User: The target is DNA-damage-inducible protein I from Photobacterium damselae.

Target sequence: MLRIDLQIPKEGAGLPKDGIELIESELDHRIHCRWPDALIRVRRGTNTNLSISGTVKDEKEAISQIIEEMFDEAADWLYVQ

Starting antibody Fv, numbered sequentially along each chain: VH: EVQLVQSGAEVKKPGASVKVSCKASGYTFAVYKMHWVRQAPGQGLEWIGGIFPYDGKTFYRRKFQGRVTMTADTSTSTVYMELSSLRSEDTAVYYCARLRFFGSRLDYWGQGTLVTVSS VL: DVQVTQSPSSLSASVGDRVTITCRSSESISFLSFFNGLSWYLHKPGKAPQLLIYEASKRASGVPDRFSGSGSGTDFTLTISSLQPEDFATYYCQQGDEYLITFGQGTKVEIK

In silico complex, binder last:
């Protein structure tokens, strides 16, 4: 089973109100288009960490690229004013 | 296009302070962290710290803690770095650089500001 | 604290030479490295540093194909396949995250 665990550093990461929920929602949207049964978790912790398990290397690379592009577009979905 | 334009060269005496500005254009200023890096003569690049303009939070290399203050003015899209209690070893070119959201790569750099500290 | 060590500190080369520069990190960089990936910069006197490579092997926009990066874990390499006159500069590797950035000491590439 595909699992994606994203850890975002403590409050100093500069997230908006409900930032973790926004990140989880956006990640759900982009990943579940192609992997509808993926388990996705976004949490705060001491450092930044990304773990992708329950799949093959080529898919891990594809998923990593999706996540990178998601954050490159953060002005559109995370910091909406 | 992304541009970072810094204030002009400064000459200071030991014990003084210097405040360098970095005006950004061509992107959504508030949502990218801004970092400061310096290079002393004959030395390599040295990271000083950074600021996130969105919430004003700062993060400084321990070596500079207590001597450096960074601020951001979103109305002018400008970041400031102030270094106090200047010493001769603070003579350097100071650069601002934009950090990509999440990560460590500095993709756009200001032109540099020479700060000379001499008695 | 992450430490990053470059080798060599300087080298002399001719136009057309293949140049390799190595970078060793005190922390292993994961296969999913955009959070804390290894970057390479070019720096010439009087000019701002320029991002060449990020995430160990990805070329930044506008960077010529002769620049390539490789490596994983703790050991990384920048390669210039055929050195050009504009490539004589100092090169820096860099690691860290958005809250703590560490540069290597630099490698000066000089004309022979």
């Amino acid at each position: 089973m595909l699992r994606i665990d994203l850890q975002i550093p403590k409050e100093g990461a500069g997230l908006p109100k409900d930032g973790i929920e926004l990140i989880e929602s956006e990640l759900d949207h982009r990943i579940h288009c192609r992997w509808p049964d993926a388990l996705i978790r976004v949490r705060r912790g001491t450092n930044t960490n990304l773990s992708i398990s329950g799949t093959v290397k080529d898919e891990k690379e594809a998923i990593s690229q999706i996540i990178e592009e998601m954050f490159d577009e953060a002005a559109d979905w995370l910091y909406v004013q | 296009e992304v541009q970072l334009v810094q204030s002009g060269a400064e000459v200071k005496k030991p014990g003084a302070s210097v405040k360098v500005s970095c005006k950004a254009s061509g992107y959504t200023f508030a949502v990218y962290k801004m970092h400061w890096v310096r290079q002393a003569p004959g030395q390599g690049l040295e990271w000083i710290g950074g600021i996130f303009p969105y919430d004003g939070k700062t993060f400084y290399r321990r070596k500079f803690q207590g001597r450096v203050t960074m601020t951001a003015d979103t109305s002018t899209s400008t970041v400031y770095m102030e270094l106090s209690s200047l010493r001769s070893e603070d003579t350097a070119v100071y650069y601002c650089a934009r950090l990509r959201f999440f990560g460590s790569r500095l993709d756009y750099w200001g032109q540099g500001t020479l700060v000379t500290v001499s008695s | 604290d992450v430490q990053v060590t470059q080798s060599p500190s300087s080298l002399s080369a001719s136009v057309g030479d293949r140049v390799t520069i190595t970078c060793r990190s005190s922390e292993s960089i994961s296969f999913l490295s955009f959070f804390n990936g290894l970057s390479w910069y070019l720096h010439k006197p009087g000019k701002a540093p320029q991002l060449l490579i990020y995430e160990a092997s990805k070329r930044a926009s506008g960077v010529p194909d002769r620049f390539s990066g490789s490596g994983s874990g703790t050991d990384f390499t920048l390669t210039i396949s055929s050195l050009q006159p504009e490539d004589f500069a100092t090169y820096y590797c860099q690691q860290g995250d958005e809250y703590l950035i560490t540069f290597g000491q630099g490698t000066k590439v000089e004309i022979k």

Expert: All the structures and binding effects discussed here are predicted by computation, not measured.

User: With VH Y54N/F102L and VL Y99D, does the antibody still hold onto the target as well as before?

Expert: No, it is predicted to hold on less well. In the starting design, our reference, VH Tyr54 rests against target Pro16 and Tyr79, and VH Phe102 against target Ile8 and Phe71. VL Tyr99 covers target Pro9, Gly12 and Ala13, hydrogen-bonding to the backbone of the last two. The variant has no reliable pose, but removing three rings plausibly costs buried surface.

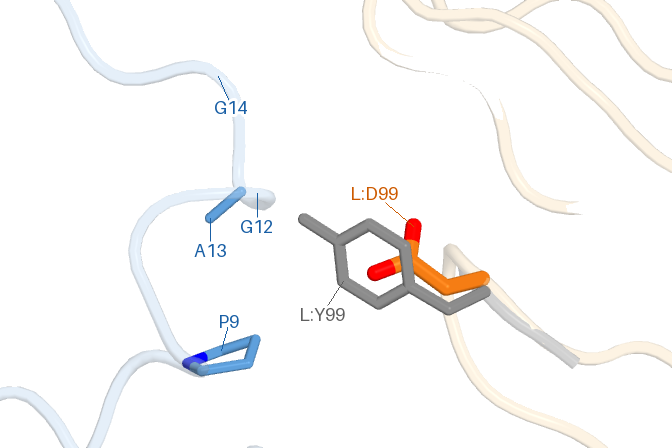
VL Y99D laid onto the reference pose near target Pro9, Gly12 and Ala13, with the old side chain gray, the new one orange and target residues blue. Dashes in these pictures mark polar contacts in a single prediction; the description keeps to bonds found in a majority of the models.

User: Relative to the reference, is VH D55T/R100Y with VL F34V a tighter or a looser binder?

Expert: Looser, by prediction. VH Asp55 only grazes target Gly14, but VH Arg100 forms a salt bridge with target Asp72, and VL Phe34 lies against target Leu50, Ile67 and Glu68. The new contacts are uncertain, though tyrosine lacks the charge for that bridge and valine has less reach than phenylalanine.

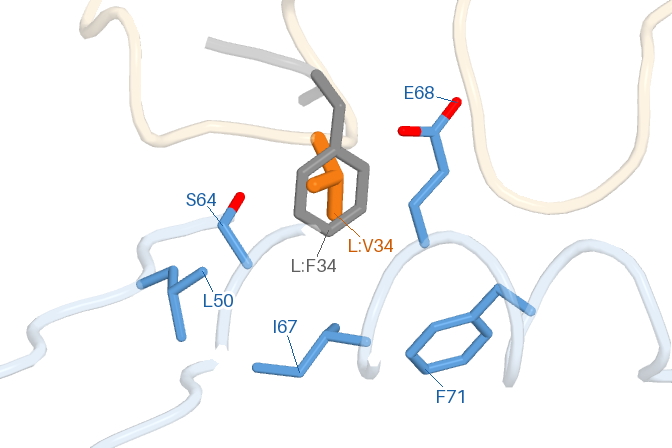
VL F34V beside target Leu50, Ile67 and Glu68.

User: Does VH Y54A/R105Y make it a weaker binder?

Expert: Yes, it is computed to be weaker. The swaps remove the ring beside target Pro16 and Tyr79 and the positive charge paired with target Glu68. Either loss could matter, and there is no dependable structure to show what replaces them.

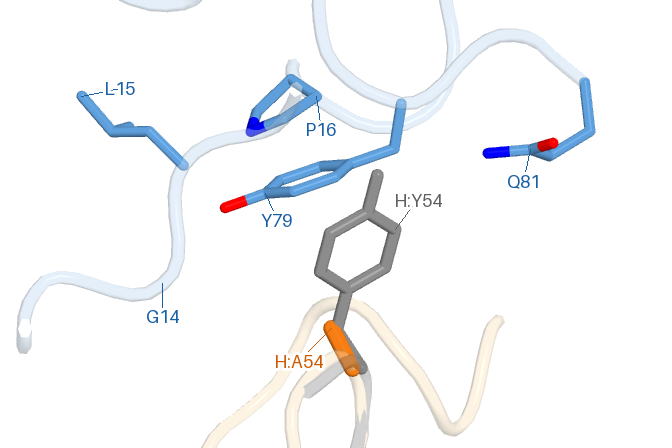
VH Y54A laid onto the reference pose near target Pro16 and Tyr79.

User: Does VH Y32F/F52L hold on as well as the reference?

Expert: No, its expected hold is weaker. VH Tyr32 hardly meets target Asp72, while VH Phe52 sits against target Gly14 and Tyr79. Leucine may fit that surface less well than a flat ring, but the variant cannot be placed confidently, and the lost hydroxyl could also contribute.

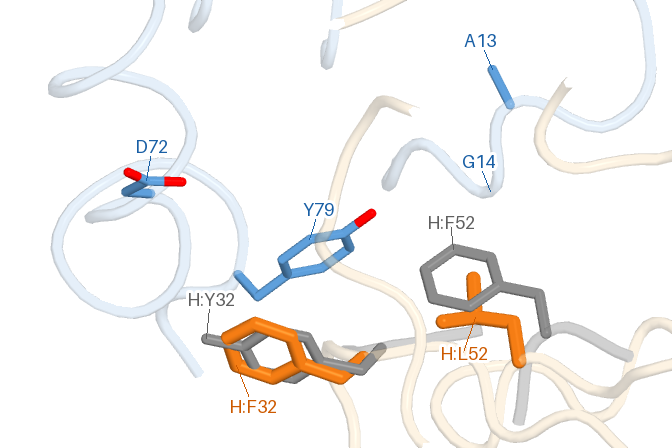
VH Y32F/F52L with target Gly14, Asp72 and Tyr79.

User: Is VH F102Y with VL E98Q tighter or looser?

Expert: Looser in the predictions. VH Phe102 contacts the nonpolar target residues Ile8 and Phe71, where an added hydroxyl might be buried without a partner. VL Glu98 only brushes target Thr48. With the new pose unresolved, that explanation is tentative.

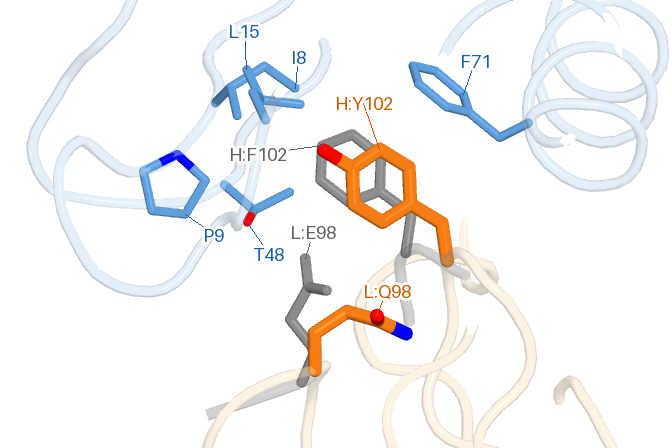
VH F102Y and VL E98Q near target Ile8, Thr48 and Phe71.

User: Does VH F52Y/Y54N/D55N weaken binding?

Expert: Yes, predicted binding is weaker. In the reference, this stretch of CDR-H2 faces target Gly14, Pro16 and Tyr79, mainly through its two rings. Making one more polar and removing the other may spoil that packing, although no trustworthy pose confirms it.

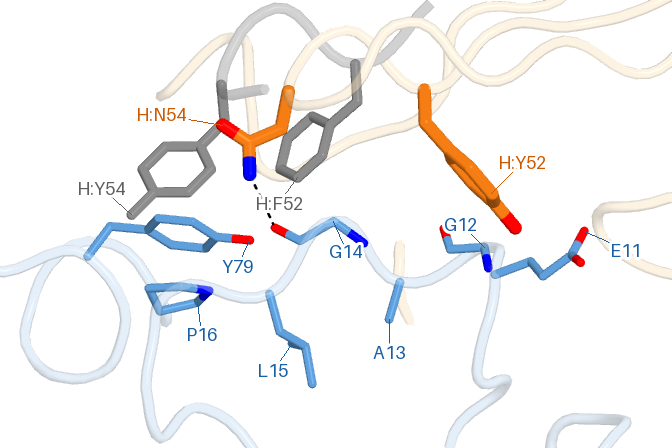
VH F52Y/Y54N beside target Gly14, Pro16 and Tyr79.

User: Does VH F101I with VL L32F keep the same hold on the target?

Expert: Yes, and it is predicted to hold even better, so this becomes the reference. VL Leu32 touches only target Leu50, whereas VL Phe32 also reaches target Ile52, Lys60 and Ser64. VH Ile101 keeps target Ala74 but gives up Phe71, Leu78 and Tyr79. Nearby, VH Phe102 trades target Ile8 for Leu15 and Leu78, while VL Phe34 and Phe35 lose target Leu50. The larger VL side chain, spanning strand and helix, may outweigh the losses, but neither swap is tested alone.

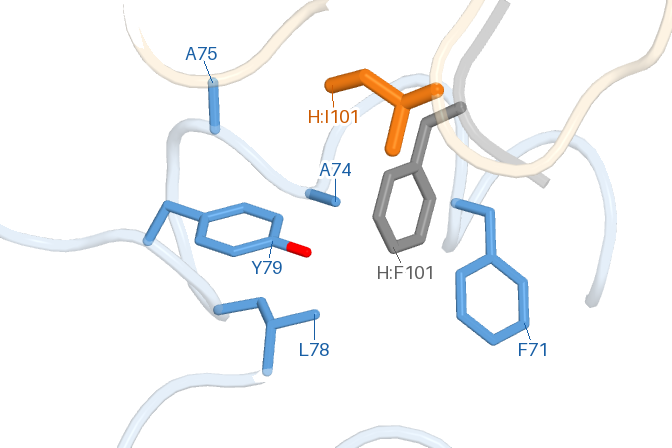
VH F101I with target Phe71, Ala74, Leu78 and Tyr79.

User: Against that reference, is VH V31M/Y32R/I101V tighter or looser?

Expert: Much looser, as modelled. In the reference, VH Val31 nestles against target Ala75 and Tyr79, VH Tyr32 skims target Asp72, and VH Ile101 meets target Ala74. Methionine and arginine might crowd this helix while valine falls short of it, but the variant's placement is too uncertain to tell.

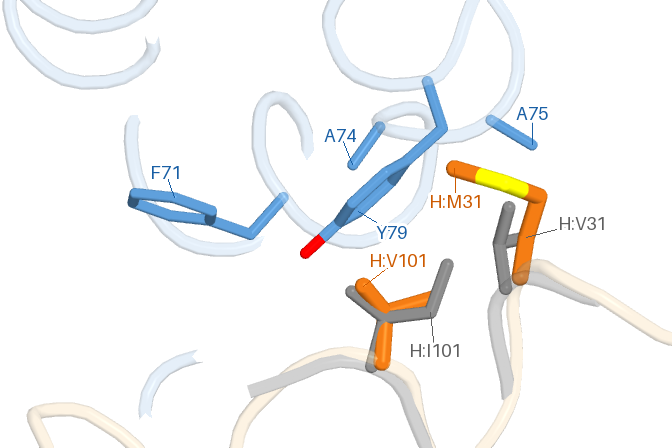
VH V31M/I101V laid onto the reference pose near target Ala74, Ala75 and Tyr79.

User: Does VH K33N with VL F32Q make a weaker binder?

Expert: No, a stronger one by prediction, and both swaps enter the reference. VH Lys33 grazes target Gly12 and Ala13, and asparagine grazes only Ala13. VL Gln32 gives up the ring's packing, just brushing target Leu50 and Ser64. These contacts do not explain the gain. Elsewhere, VH Thr28 picks up target Ala75, VH Phe52 reaches target Ala13, and VH Asp55 hydrogen-bonds to the target's Gly14 backbone. VH may therefore seat better, despite losing some CDR-H3 contacts.

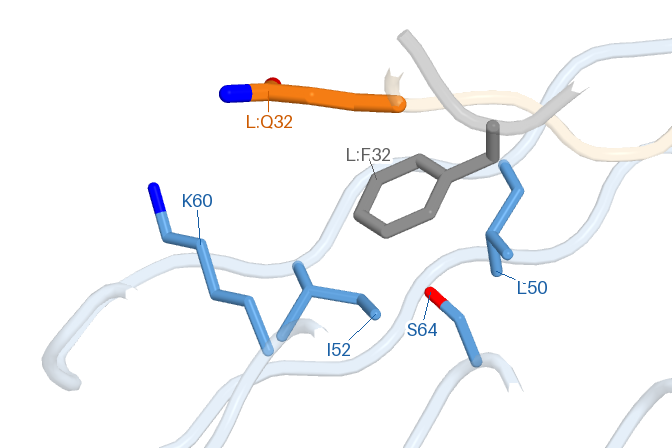
VL F32Q beside target Leu50, Ile52, Lys60 and Ser64.

User: Does VH N33D/R100Y with VL E98T still hold on as well?

Expert: No, it is expected to hold on far less well. VH Arg100 now forms salt bridges with target Glu68 and Asp72 and leans on Phe71; tyrosine only packs and hydrogen-bonds with Asp72. VL Thr98 loses the glutamate's hydrogen bond to the target's Ala13 backbone, and VH Asp33 makes no stable contact. New hydrogen bonds from VL Asp97 to target Thr48 apparently cannot compensate. Lost charge pairing with the acidic helix is a likely contributor.

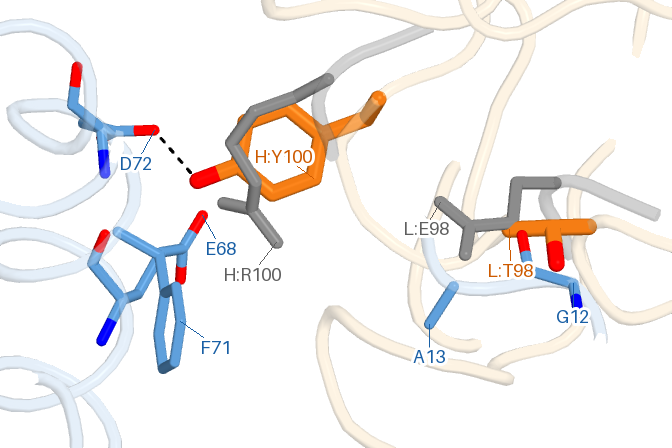
VH R100Y and VL E98T with target Ala13, Glu68, Phe71 and Asp72.

User: Is VH R100Q with VL Q32F/Y99E tighter or looser than the reference?

Expert: It is predicted to be looser. VH Gln100 offers a hydrogen bond to target Asp72 in place of the salt bridges. VL Glu99 scarcely reaches the target loop where tyrosine covers Pro9, Glu11 and Gly12. VL Phe32 gains packing against target Leu50, Ser64, Ile67 and Glu68, seemingly too little to offset those losses.

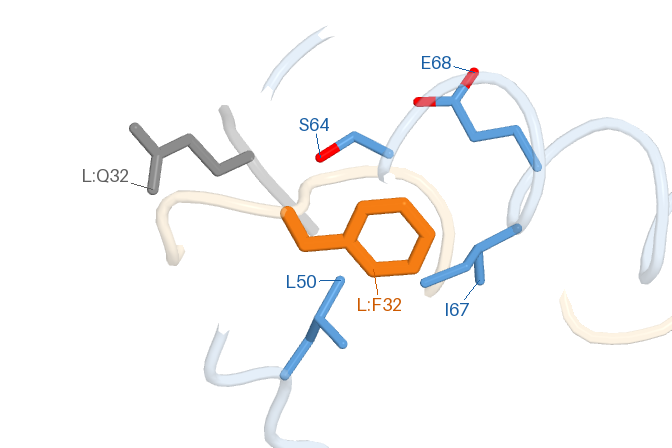
VL Q32F near target Leu50, Ser64, Ile67 and Glu68, with the reference laid onto the new pose.

User: Does VH I101F with VL E98D/Y99D weaken the binder?

Expert: Yes, computed binding is far weaker. In the reference, VH Ile101 touches target Ala13 and Tyr79, while VL Glu98 and Tyr99 hold the target loop from Pro9 to Ala13. No convincing pose emerges, but two short aspartates could forfeit both the backbone hydrogen bond and the ring's packing.

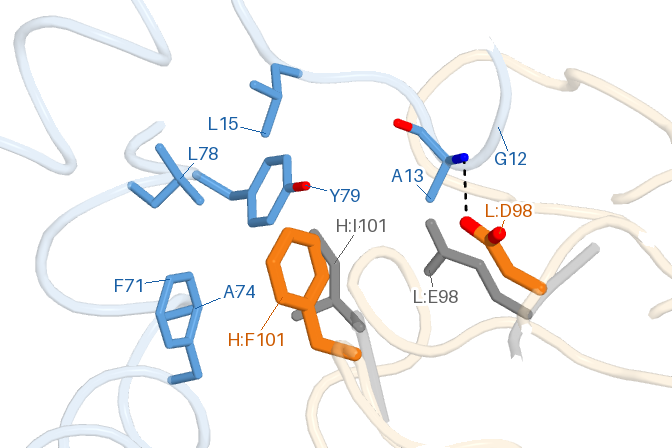
VH I101F and VL E98D near target Ala13, Phe71 and Tyr79.

User: Does VH Y54N with VL F35I hold on as well as before?

Expert: No, its modelled hold is much poorer. VH Asn54 still touches target Tyr79, as tyrosine does. VL Phe35 spans target Leu6, Thr48 and Phe71, whereas isoleucine retains only Thr48. That is the visible loss, but VH Y54N also appears in other weaker designs and may share responsibility.

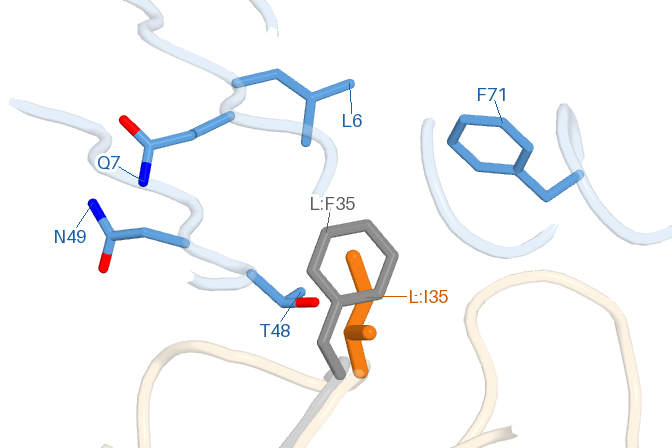
VL F35I beside target Leu6, Thr48 and Phe71.

User: Is VH V31S with VL Q32F/Y99E a tighter or a looser binder?

Expert: Looser, the prediction says. VH Ser31 keeps valine's contacts with target Ala75 and Tyr79, and VL Phe32 settles against target Leu50, Ile52, Lys60 and Ser64. VL Glu99, however, only skims the loop that tyrosine covers and brings a negative charge near target Glu11. This makes it the likeliest cause, though it is not isolated.

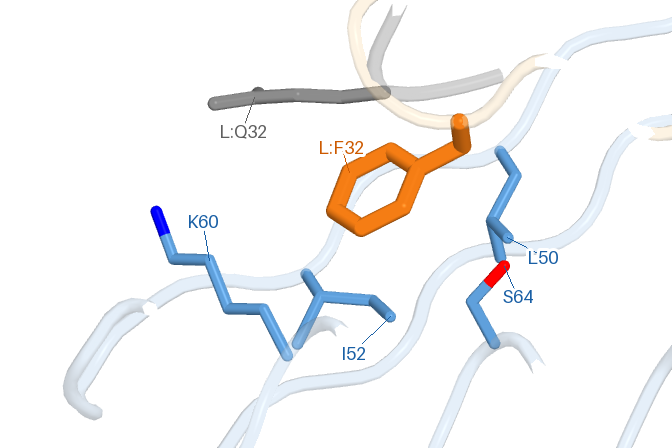
VL Q32F with target Leu50, Ile52, Lys60 and Ser64.

User: Does VH V31L/D55E with VL Y54R make binding weaker?

Expert: Yes, it is expected to be much weaker. VH Val31 fits against target Ala75 and Tyr79, and VH Asp55 bonds to the target's Gly14 backbone, so lengthening either may upset a close fit. VL Tyr54, a framework residue, has only marginal contact with target Glu68. Where the new side chains sit remains unclear.

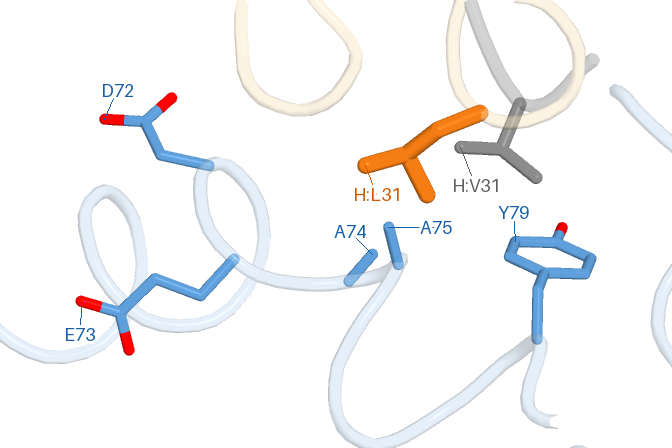
VH V31L laid onto the reference pose near target Ala75 and Tyr79.

User: Does VH I101F/F102L with VL Q32F still hold onto the target as well?

Expert: Yes, and its predicted hold is better still, making it the reference. Where VH Ile101 touches target Ala13 and Tyr79, phenylalanine meets Ala13, Leu15, Phe71 and Leu78. VH Leu102 keeps target Phe71 but releases Ile8 and Leu15. VL Phe32 again spans target Leu50, Ile52, Lys60 and Ser64, while VL Phe35 exchanges target Leu6 for Asn49. The smaller VH Leu102 may leave room for its neighbouring ring, though the three swaps cannot be separated.

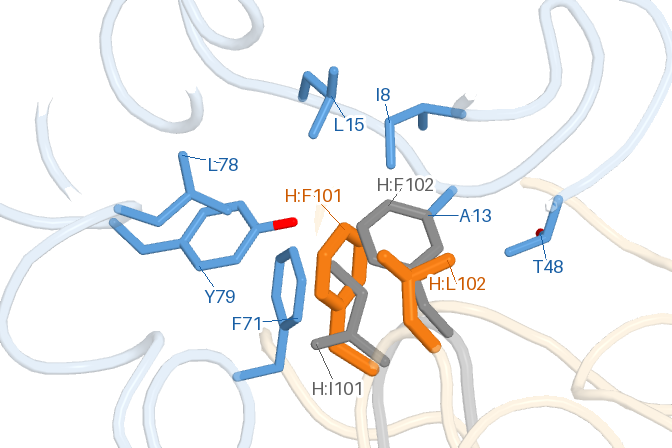
VH I101F/F102L with target Ile8, Ala13, Leu15, Phe71 and Leu78.

User: Which design is best overall?

Expert: That one, with far better predicted binding than the start. Its net changes are VH K33N/F102L and VL L32F.

Its sequence is: VH: EVQLVQSGAEVKKPGASVKVSCKASGYTFAVYNMHWVRQAPGQGLEWIGGIFPYDGKTFYRRKFQGRVTMTADTSTSTVYMELSSLRSEDTAVYYCARLRFLGSRLDYWGQGTLVTVSS VL: DVQVTQSPSSLSASVGDRVTITCRSSESISFFSFFNGLSWYLHKPGKAPQLLIYEASKRASGVPDRFSGSGSGTDFTLTISSLQPEDFATYYCQQGDEYLITFGQGTKVEIK

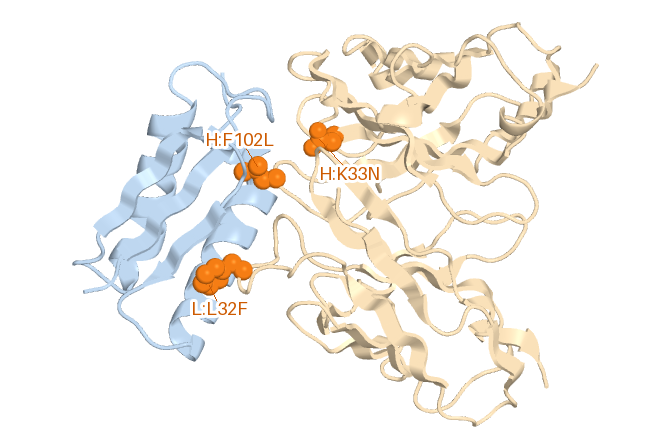
The whole final complex, with the target pale blue, the binder pale orange and side chains that differ from the start as orange spheres.

User: What does this target want from a binder?

Expert: The predictions favor nonpolar packing alongside positive charge aimed at an acidic helix. In the confidently modelled final interface, aromatic VH Phe101 and the smaller VH Leu102 share target Phe71. VL Phe32 and Phe34 cover target Leu50 and the adjacent helix, with VL Phe35 on target Thr48 and Asn49. VH Arg100 pairs with target Glu68 and Asp72, joined at Glu68 by VH Arg105 and VL Lys58.

The target loop from Pro9 to Pro16 appears to suit rings and backbone hydrogen bonds, supplied by VL Tyr99 and VH Phe52, Tyr54 and Asp55. Compact VH Val31 and neutral VH Asn33 also feature in the best design.

Designs are predicted to fare worse when they replace those arginines, put an acid at VL position 99, enlarge VH Val31, or remove the rings at VH positions 52 and 54 or VL positions 34 and 35. Every design combines swaps, so these preferences are inferences, and context matters: VH I101F, VH F102L and VL Q32F each appear in both better and worse designs.